Interviewer: What chemical problem does this site pose?

Designer: The target is an SMI1/KNR4 family protein from Alcanivorax, and the site is crowded with glutamates and aspartates, interspersed with aromatic residues and valines. A binder has to accommodate carboxylates that are costly to strip of water while also covering the nonpolar surface between them. All structures and binding effects here are computed predictions, not laboratory measurements.

Interviewer: The target sequence is: MDDLIDLLRERHQGALVALELPDEDRLVEIEEQLLISLPGEYKEFLLTTGDIICGSLEPATVTDDYAHNFLPELAAQAWSQGMPRSLIPVCQAEEGVYAIGQDGQIVFWVPGEGVNEDEDWSSIWQWAREVWLES

The starting nanobody is: EVQLVESGGGLVQAGGSLRLSCAASGRTSIIYRMGWFRQAPGKERTFVARISSRKGKTYYADSVKGRFTISRDNAKNTVYLQMNSLKPEDTAIYYCAAATPARSYDRYDYWGQGTQVTVSS

The predicted pose of the binder on its target:
């Protein structure tokens, strides 16, 4: 989604500490920590947008092990709170977690409530356009 | 920003009906849920009904189930609350509310000014 990536980069908030893009070897390391494969669209998302800071939402990072939004840490927290292991976090929000399923669908999961039936997206790119870019 | 404006409140006798409307304007594309809440004097605001913006799924508080119906008109960005078989206990200020993405079912980000419903015995 060249149009979307251009819009995200236009809104990119320069950081005092720059984020880095992962490479494919890093994603393999992350999958080994998670013990589950990342869906192909999530890999593409991380490889192309993983250094972007936009809006109030901070998608999970895979290049900074100490970040508050480090993906294996978010996953451990969400899974320990009861999120199904088939869902992988994409972005922590105030009241729940945006997560990607094995089919690439994005859902919003809330501890104590489960998957929110009011919200889903067919792809991480739809989620980024409708939610992240507008955050 | 989203602005919500309620209308349709008033005085009605027990057993009667009213229809409330809530018109949304502004950045309505970010609204994922709309709901109705009510607050009686001296009490906390309580849930009445909600409807999801994308799927139209509805939910009701037990106290109004079977008597109230929430519906929407997406072309007008408007949500309605049809209130039938009204009881004096339904007397309250009724608030429309809207939630943006990433909210639990209880959390709403935008609220209207409220419209008074008074049910006389």
């Amino acid at each position: 989604m060249d149009d979307l990536i251009d819009l995200l980069r236009e809104r990119h908030q320069g950081a005092l500490v720059a984020l880095e893009l992962p490479d494919e070897d890093r994603l393999v390391e992350i999958e080994e920590q998670l013990l589950i494969s990342l869906p192909g669209e999530y890999k593409e998302f991380l490889l192309t947008t993983g250094d972007i800071i936009c809006g109030s939402l901070e998608p999970a990072t895979v290049t900074d092990d100490y970040a508050h939004n480090f993906l294996p840490e978010l996953a451990a927290q969400a899974w320990s709170q009861g999120m199904p292991r088939s869902l992988i976090p994409v972005c922590q929000a105030e009241e729940g977690v945006y997560a990607i399923g094995q089919d690439g669908q994005i859902v919003f999961w809330v501890p104590g409530e489960g998957v929110n039936e009011d919200e889903d997206w067919s792809s991480i790119w739809q989620w980024a356009r409708e939610v992240w870019l507008e955050s | 920003e989203v602005q919500l404006v309620e209308s349709g409140g008033g005085l009605v006798q027990a057993g009667g009906s009213l229809r409330l409307s809530c018109a949304a304007s502004g950045r309505t594309s970010i609204i994922y849920r709309m709901g109705w809440f009510r607050q009686a004097p001296g009490k906390e605001r309580t849930f009445v009904a909600r409807i999801s913006s994308r799927k139209g799924k509805t939910y009701y508080a037990d106290s109004v189930k079977g008597r109230f119906t929430i519906s929407r008109d997406n072309a007008k960005n408007t949500v309605y609350l049809q209130m039938n078989s009204l009881k004096p206990e339904d007397t309250a200020i009724y608030y429309c509310a809207a939630a943006t993405p990433a909210r639990s079912y209880d959390r709403y980000d935008y609220w209207g000014q409220g419209t008074q419903v008074t049910v006389s015995s």

Numbering runs sequentially along each chain, without an antibody scheme. The first step makes Y32G in the binder's CDR1, R54K in CDR2 and S104T in CDR3. What happens?

Designer: Together they are expected to reduce affinity. Neither the starting design nor this variant has a reliably placed complex, so there are no contacts to explain why.

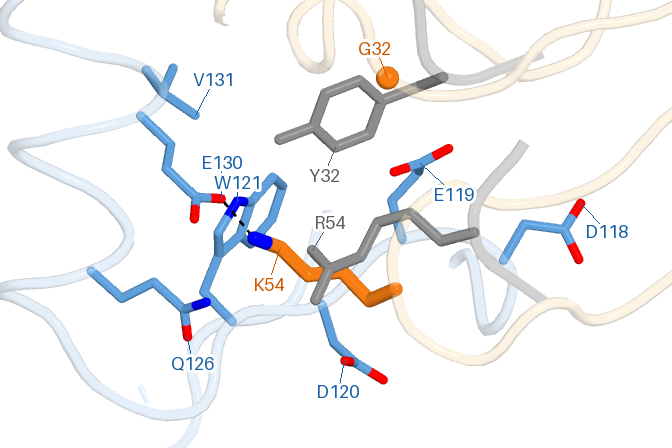
R54K and Y32G are shown near target Asp118, Glu119, Trp121 and Glu130, with old side chains gray, new ones orange and target residues blue. Here and below, any dashes link polar atoms that lie close in one sampled model; the text goes by what most predictions agree on, which may be fewer bonds.

Interviewer: What about Y32E, R50D and R107Y, one in each loop?

Designer: Affinity is expected to fall, and the binding mode remains uncertain. Removing two arginines and adding two acids plausibly suits an acidic target poorly, but that is an inference from charge alone.

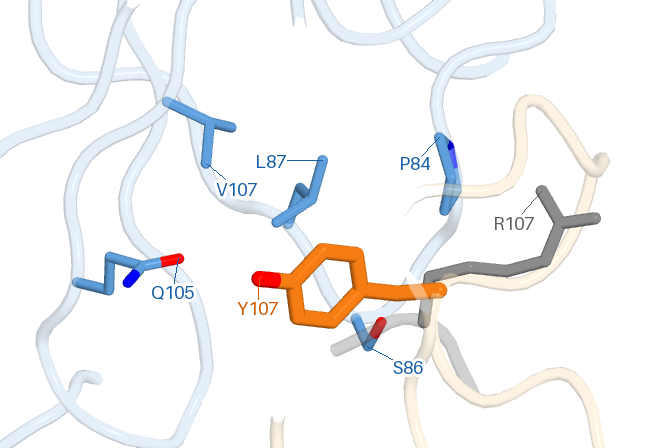
R107Y is shown near target Pro84, Ser86, Leu87, Gln105 and Val107, with the old binder laid onto the new pose.

Interviewer: And I30R in CDR1, K57N in CDR2 and Y105G in CDR3?

Designer: This set is expected to reduce affinity too. It moves a positive charge between loops and removes an aromatic ring, but without a dependable pose I cannot single out any mutation.

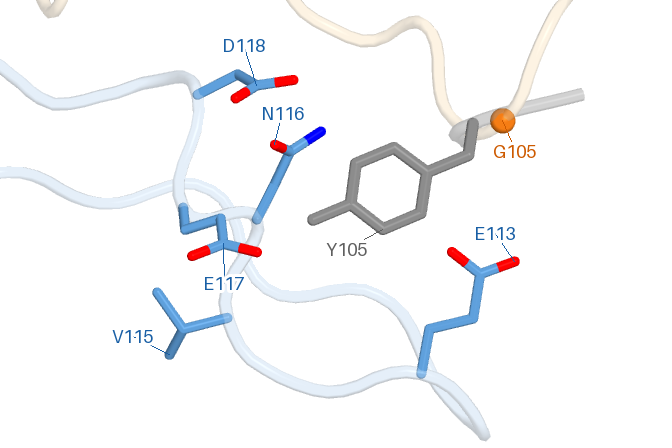
Y105G is shown with target Glu113, Val115, Asn116, Glu117 and Asp118.

Interviewer: How does S52Y in CDR2 fare with P101K and A102I in CDR3?

Designer: The expectation is lower affinity than the start. All three add bulk, though the placement is still too uncertain to identify a clash.

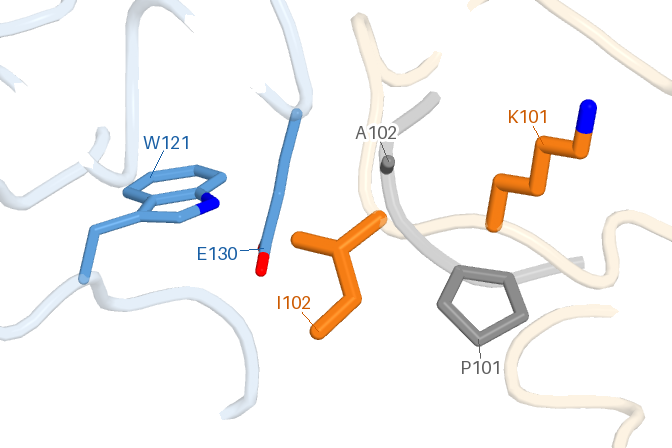
A102I and P101K are shown near target Trp121 and Glu130, with the old binder laid onto the new pose.

Interviewer: What does P101L do on its own?

Designer: It is expected to reduce affinity. Leucine frees the CDR3 backbone from proline's ring, but no trustworthy complex emerges to explain the result. The start remains the best design so far.

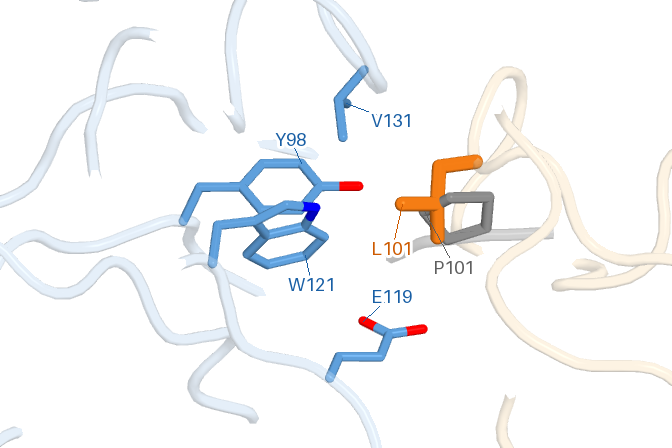
P101L is shown with target Tyr98, Glu119, Trp121 and Val131.

Interviewer: And A102G, at the neighbouring position?

Designer: That is expected to enhance affinity greatly. The nanobody now takes a well-defined pose, with the backbone of Gly102 hydrogen bonding to target Tyr98 and Glu119. Losing the methyl group probably lets the loop approach more closely, or adopt a shape that alanine disfavors. This becomes the best design so far, and later steps keep Gly102.

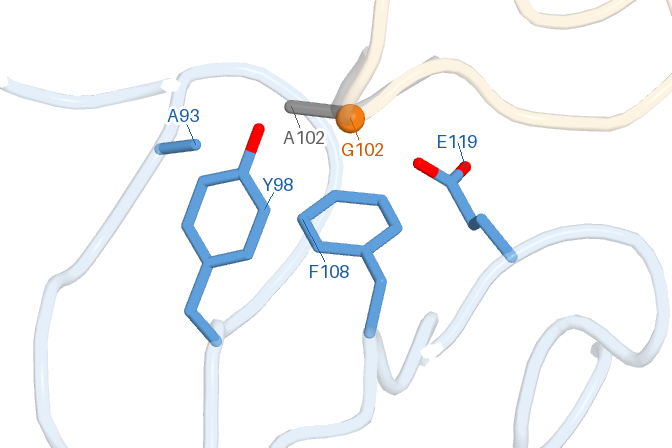
A102G is shown with target Ala93, Tyr98, Phe108 and Glu119.

Interviewer: From there, what does Y32R do in CDR1?

Designer: Expected affinity drops. The binder's Tyr32 lies against target Glu119 and Trp121 and hydrogen bonds to Trp121 and Glu130. Arginine still touches Glu119 and forms a salt bridge with Glu130, but loses Trp121. Complementary charge apparently cannot replace a ring that both covers surface and places a hydroxyl, so tyrosine stays.

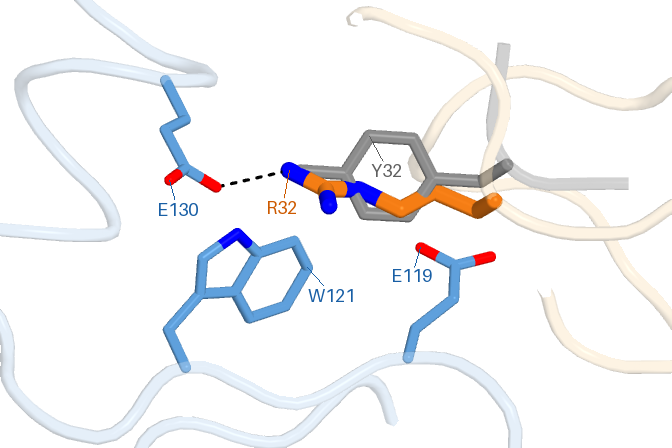
Y32R is shown with target Glu119, Trp121 and Glu130.

Interviewer: What about R27E, in the same loop?

Designer: The charge reversal is expected to reduce affinity. The binder's Arg27 forms a salt bridge with Glu134 on a target helix, whereas glutamate finds no lasting partner. That lost ion pair, perhaps with added repulsion, is the likely cause, and arginine is retained.

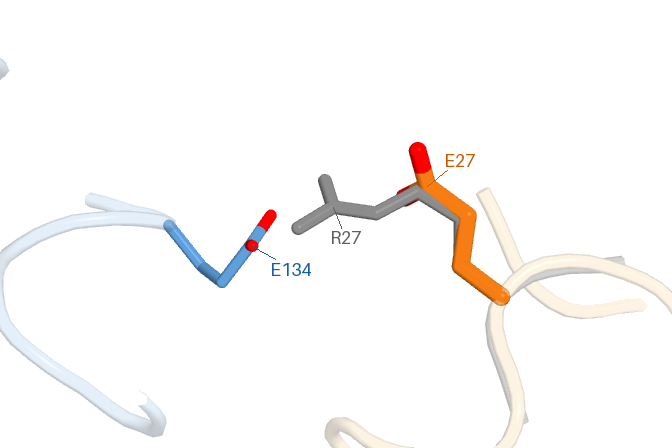
R27E is shown with target Glu134.

Interviewer: What comes of S52A in CDR2?

Designer: It is expected to enhance affinity, and it is carried forward. Serine and alanine both rest against target Asp118, but with alanine the binder's Lys55 gains contact with target Glu119. The serine makes no hydrogen bond to the target, so dropping its hydroxyl may let the loop settle closer at little cost.

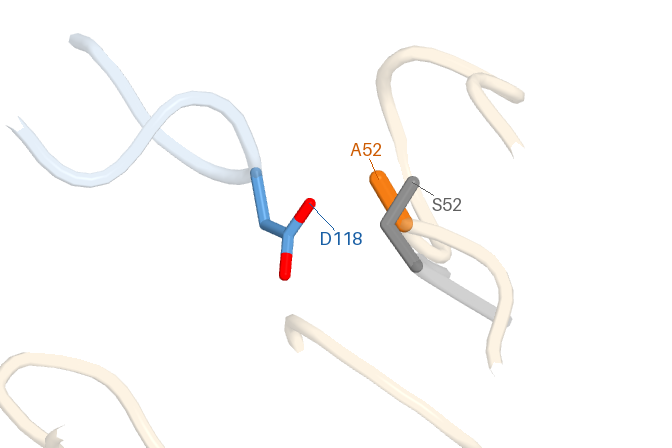
S52A is shown with target Asp118.

Interviewer: How about Y32F and R33G in CDR1, with S104R in CDR3?

Designer: A large loss of affinity is expected, and the pose becomes unreliable. Beforehand, the binder's Tyr32 hydrogen bonds to target Trp121 and Glu130, Arg33 pairs with target Asp118, and Ser104 hydrogen bonds to target Glu95. The step removes all three polar groups and adds bulk at 104, so the blame cannot be divided. None is kept.

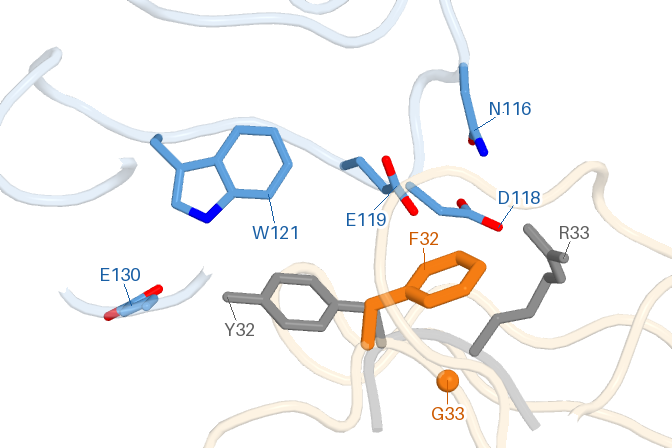
Y32F and R33G are shown with target Asn116, Asp118, Glu119, Trp121 and Glu130.

Interviewer: And Y105L in CDR3?

Designer: Leucine is expected to reduce affinity. The binder's Tyr105 lies across target Glu113, Asn116 and Asp118 and hydrogen bonds to the backbone of Glu117. Leucine keeps the main-chain bond to Glu113, but its side chain touches only Asn116. This polar stretch seems to need tyrosine's reach and hydroxyl, so Tyr105 remains.

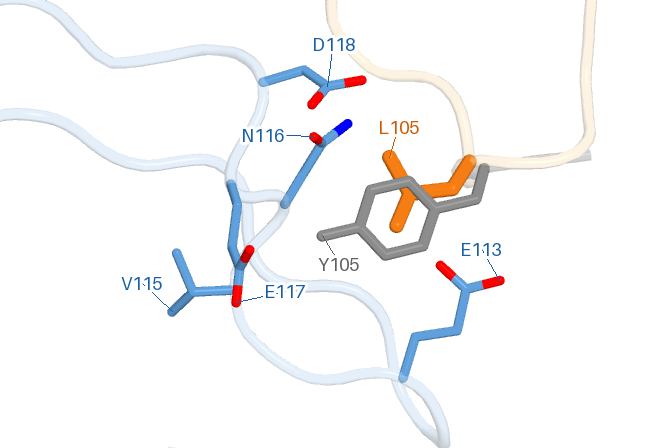
Y105L is shown with target Glu113, Val115, Asn116, Glu117 and Asp118.

Interviewer: What does S104V do next door?

Designer: It is expected to leave affinity about unchanged. Valine keeps the backbone bond to target Glu95 and trades serine's side-chain hydrogen bond for packing against Glu95 and Val110. Meanwhile, the binder's Tyr105 loses its backbone bond to target Glu113, and the binder's Asp106 no longer sits close to that same acid. Gains and losses appear to cancel, and valine is not adopted.

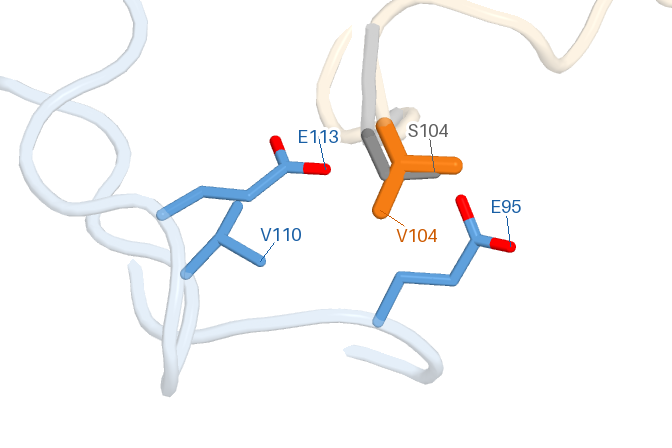
S104V is shown with target Glu95, Val110 and Glu113.

Interviewer: What about K57N in CDR2, with S104A and R107T in CDR3?

Designer: The combination is expected to enhance affinity and becomes the best design so far. Lys57 had a salt bridge with target Glu117, while Asn57 hydrogen bonds to target Asp118. Ala104 keeps only the backbone bond to target Glu95. Thr107 gives up arginine's salt bridges with target Glu94 and Glu95, but still touches Glu95 and hydrogen bonds to it. The binder's Arg103 now pairs with Glu94.

No single mutation can take the credit. Still, two positive charges go and the prediction improves, which suggests that their placement matters more than their number.

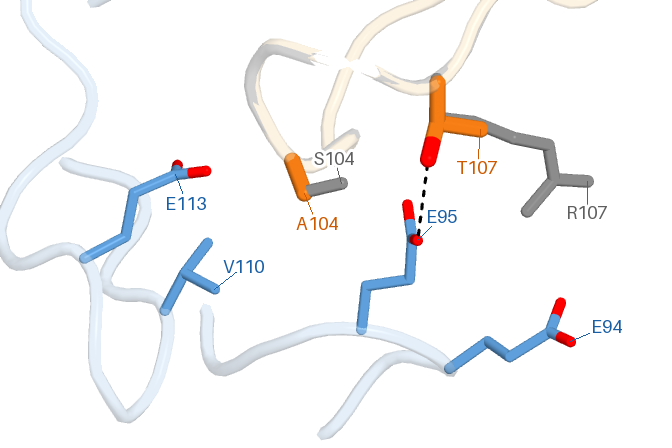
S104A and R107T are shown with target Glu94, Glu95, Val110 and Glu113.

Interviewer: What follows from N57R and Y59L in CDR2, with P101N in CDR3?

Designer: Affinity is expected to fall sharply, and the complex loses its definition. The step replaces Asn57, bonded to target Asp118, Tyr59, bonded to target Glu117, and Pro101, which sits against target Trp121 and Val131. Losing that nonpolar contact and proline's rigidity could matter, but so could either CDR2 mutation. All three are discarded.

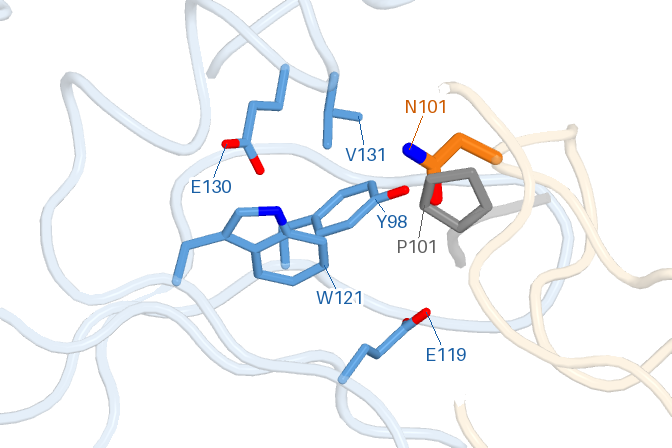
P101N is shown with target Tyr98, Glu119, Trp121, Glu130 and Val131, with the variant laid onto the earlier design's pose.

Interviewer: And A52S, restoring the original serine?

Designer: The reversion is expected to reduce affinity. Position 52 still touches target Asp118, but the binder's Arg33 loses its salt bridge to that residue, and its Lys55 loses packing against target Glu119 and Asp120. Alanine is thus favored in two backgrounds, apparently through its effect on its neighbours.

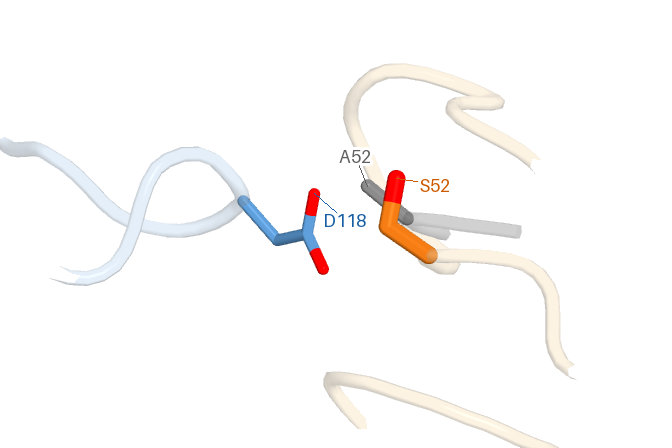
A52S is shown with target Asp118.

Interviewer: Which design is best overall?

Designer: The one carrying S52A, K57N, A102G, S104A and R107T. It has a confidently modelled interface and is expected to bind far more strongly than the start.

Its sequence is: EVQLVESGGGLVQAGGSLRLSCAASGRTSIIYRMGWFRQAPGKERTFVARIASRKGNTYYADSVKGRFTISRDNAKNTVYLQMNSLKPEDTAIYYCAAATPGRAYDTYDYWGQGTQVTVSS

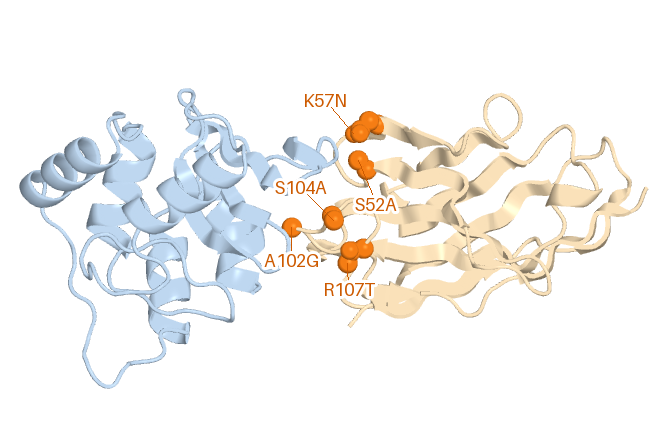
The whole final complex is shown with the target pale blue, the binder pale orange and the side chains that differ from the start as orange spheres.

Interviewer: So what does this target want from a binder?

Designer: The predictions favor small residues at two close approaches: glycine at binder position 102, whose backbone meets target Tyr98 and Glu119, and alanine at 52, beside target Asp118. They favor tyrosines at 32 and 105, combining packing with hydrogen bonds, and arginine at 27, facing target Glu134.

Other contacts in the modelled interface have less direct support. The binder's Arg33 and Arg50 pair with target Asp118, Arg54 with Glu130, Lys55 with Asp120 and Arg103 with Glu94. Its Pro101 covers the target's Trp121 and Val131, while Asn57, Tyr59 and Thr107 supply neutral hydrogen bonds. Position 104 holds its backbone bond with serine, valine or alanine.

The predictions argue against an acid at 27, a hydroxyl at 52, even a methyl at 102, and trading the tyrosines at 32 and 105 for charge or hydrophobicity alone. Acidic as this site is, they favor positive charge only where it fits.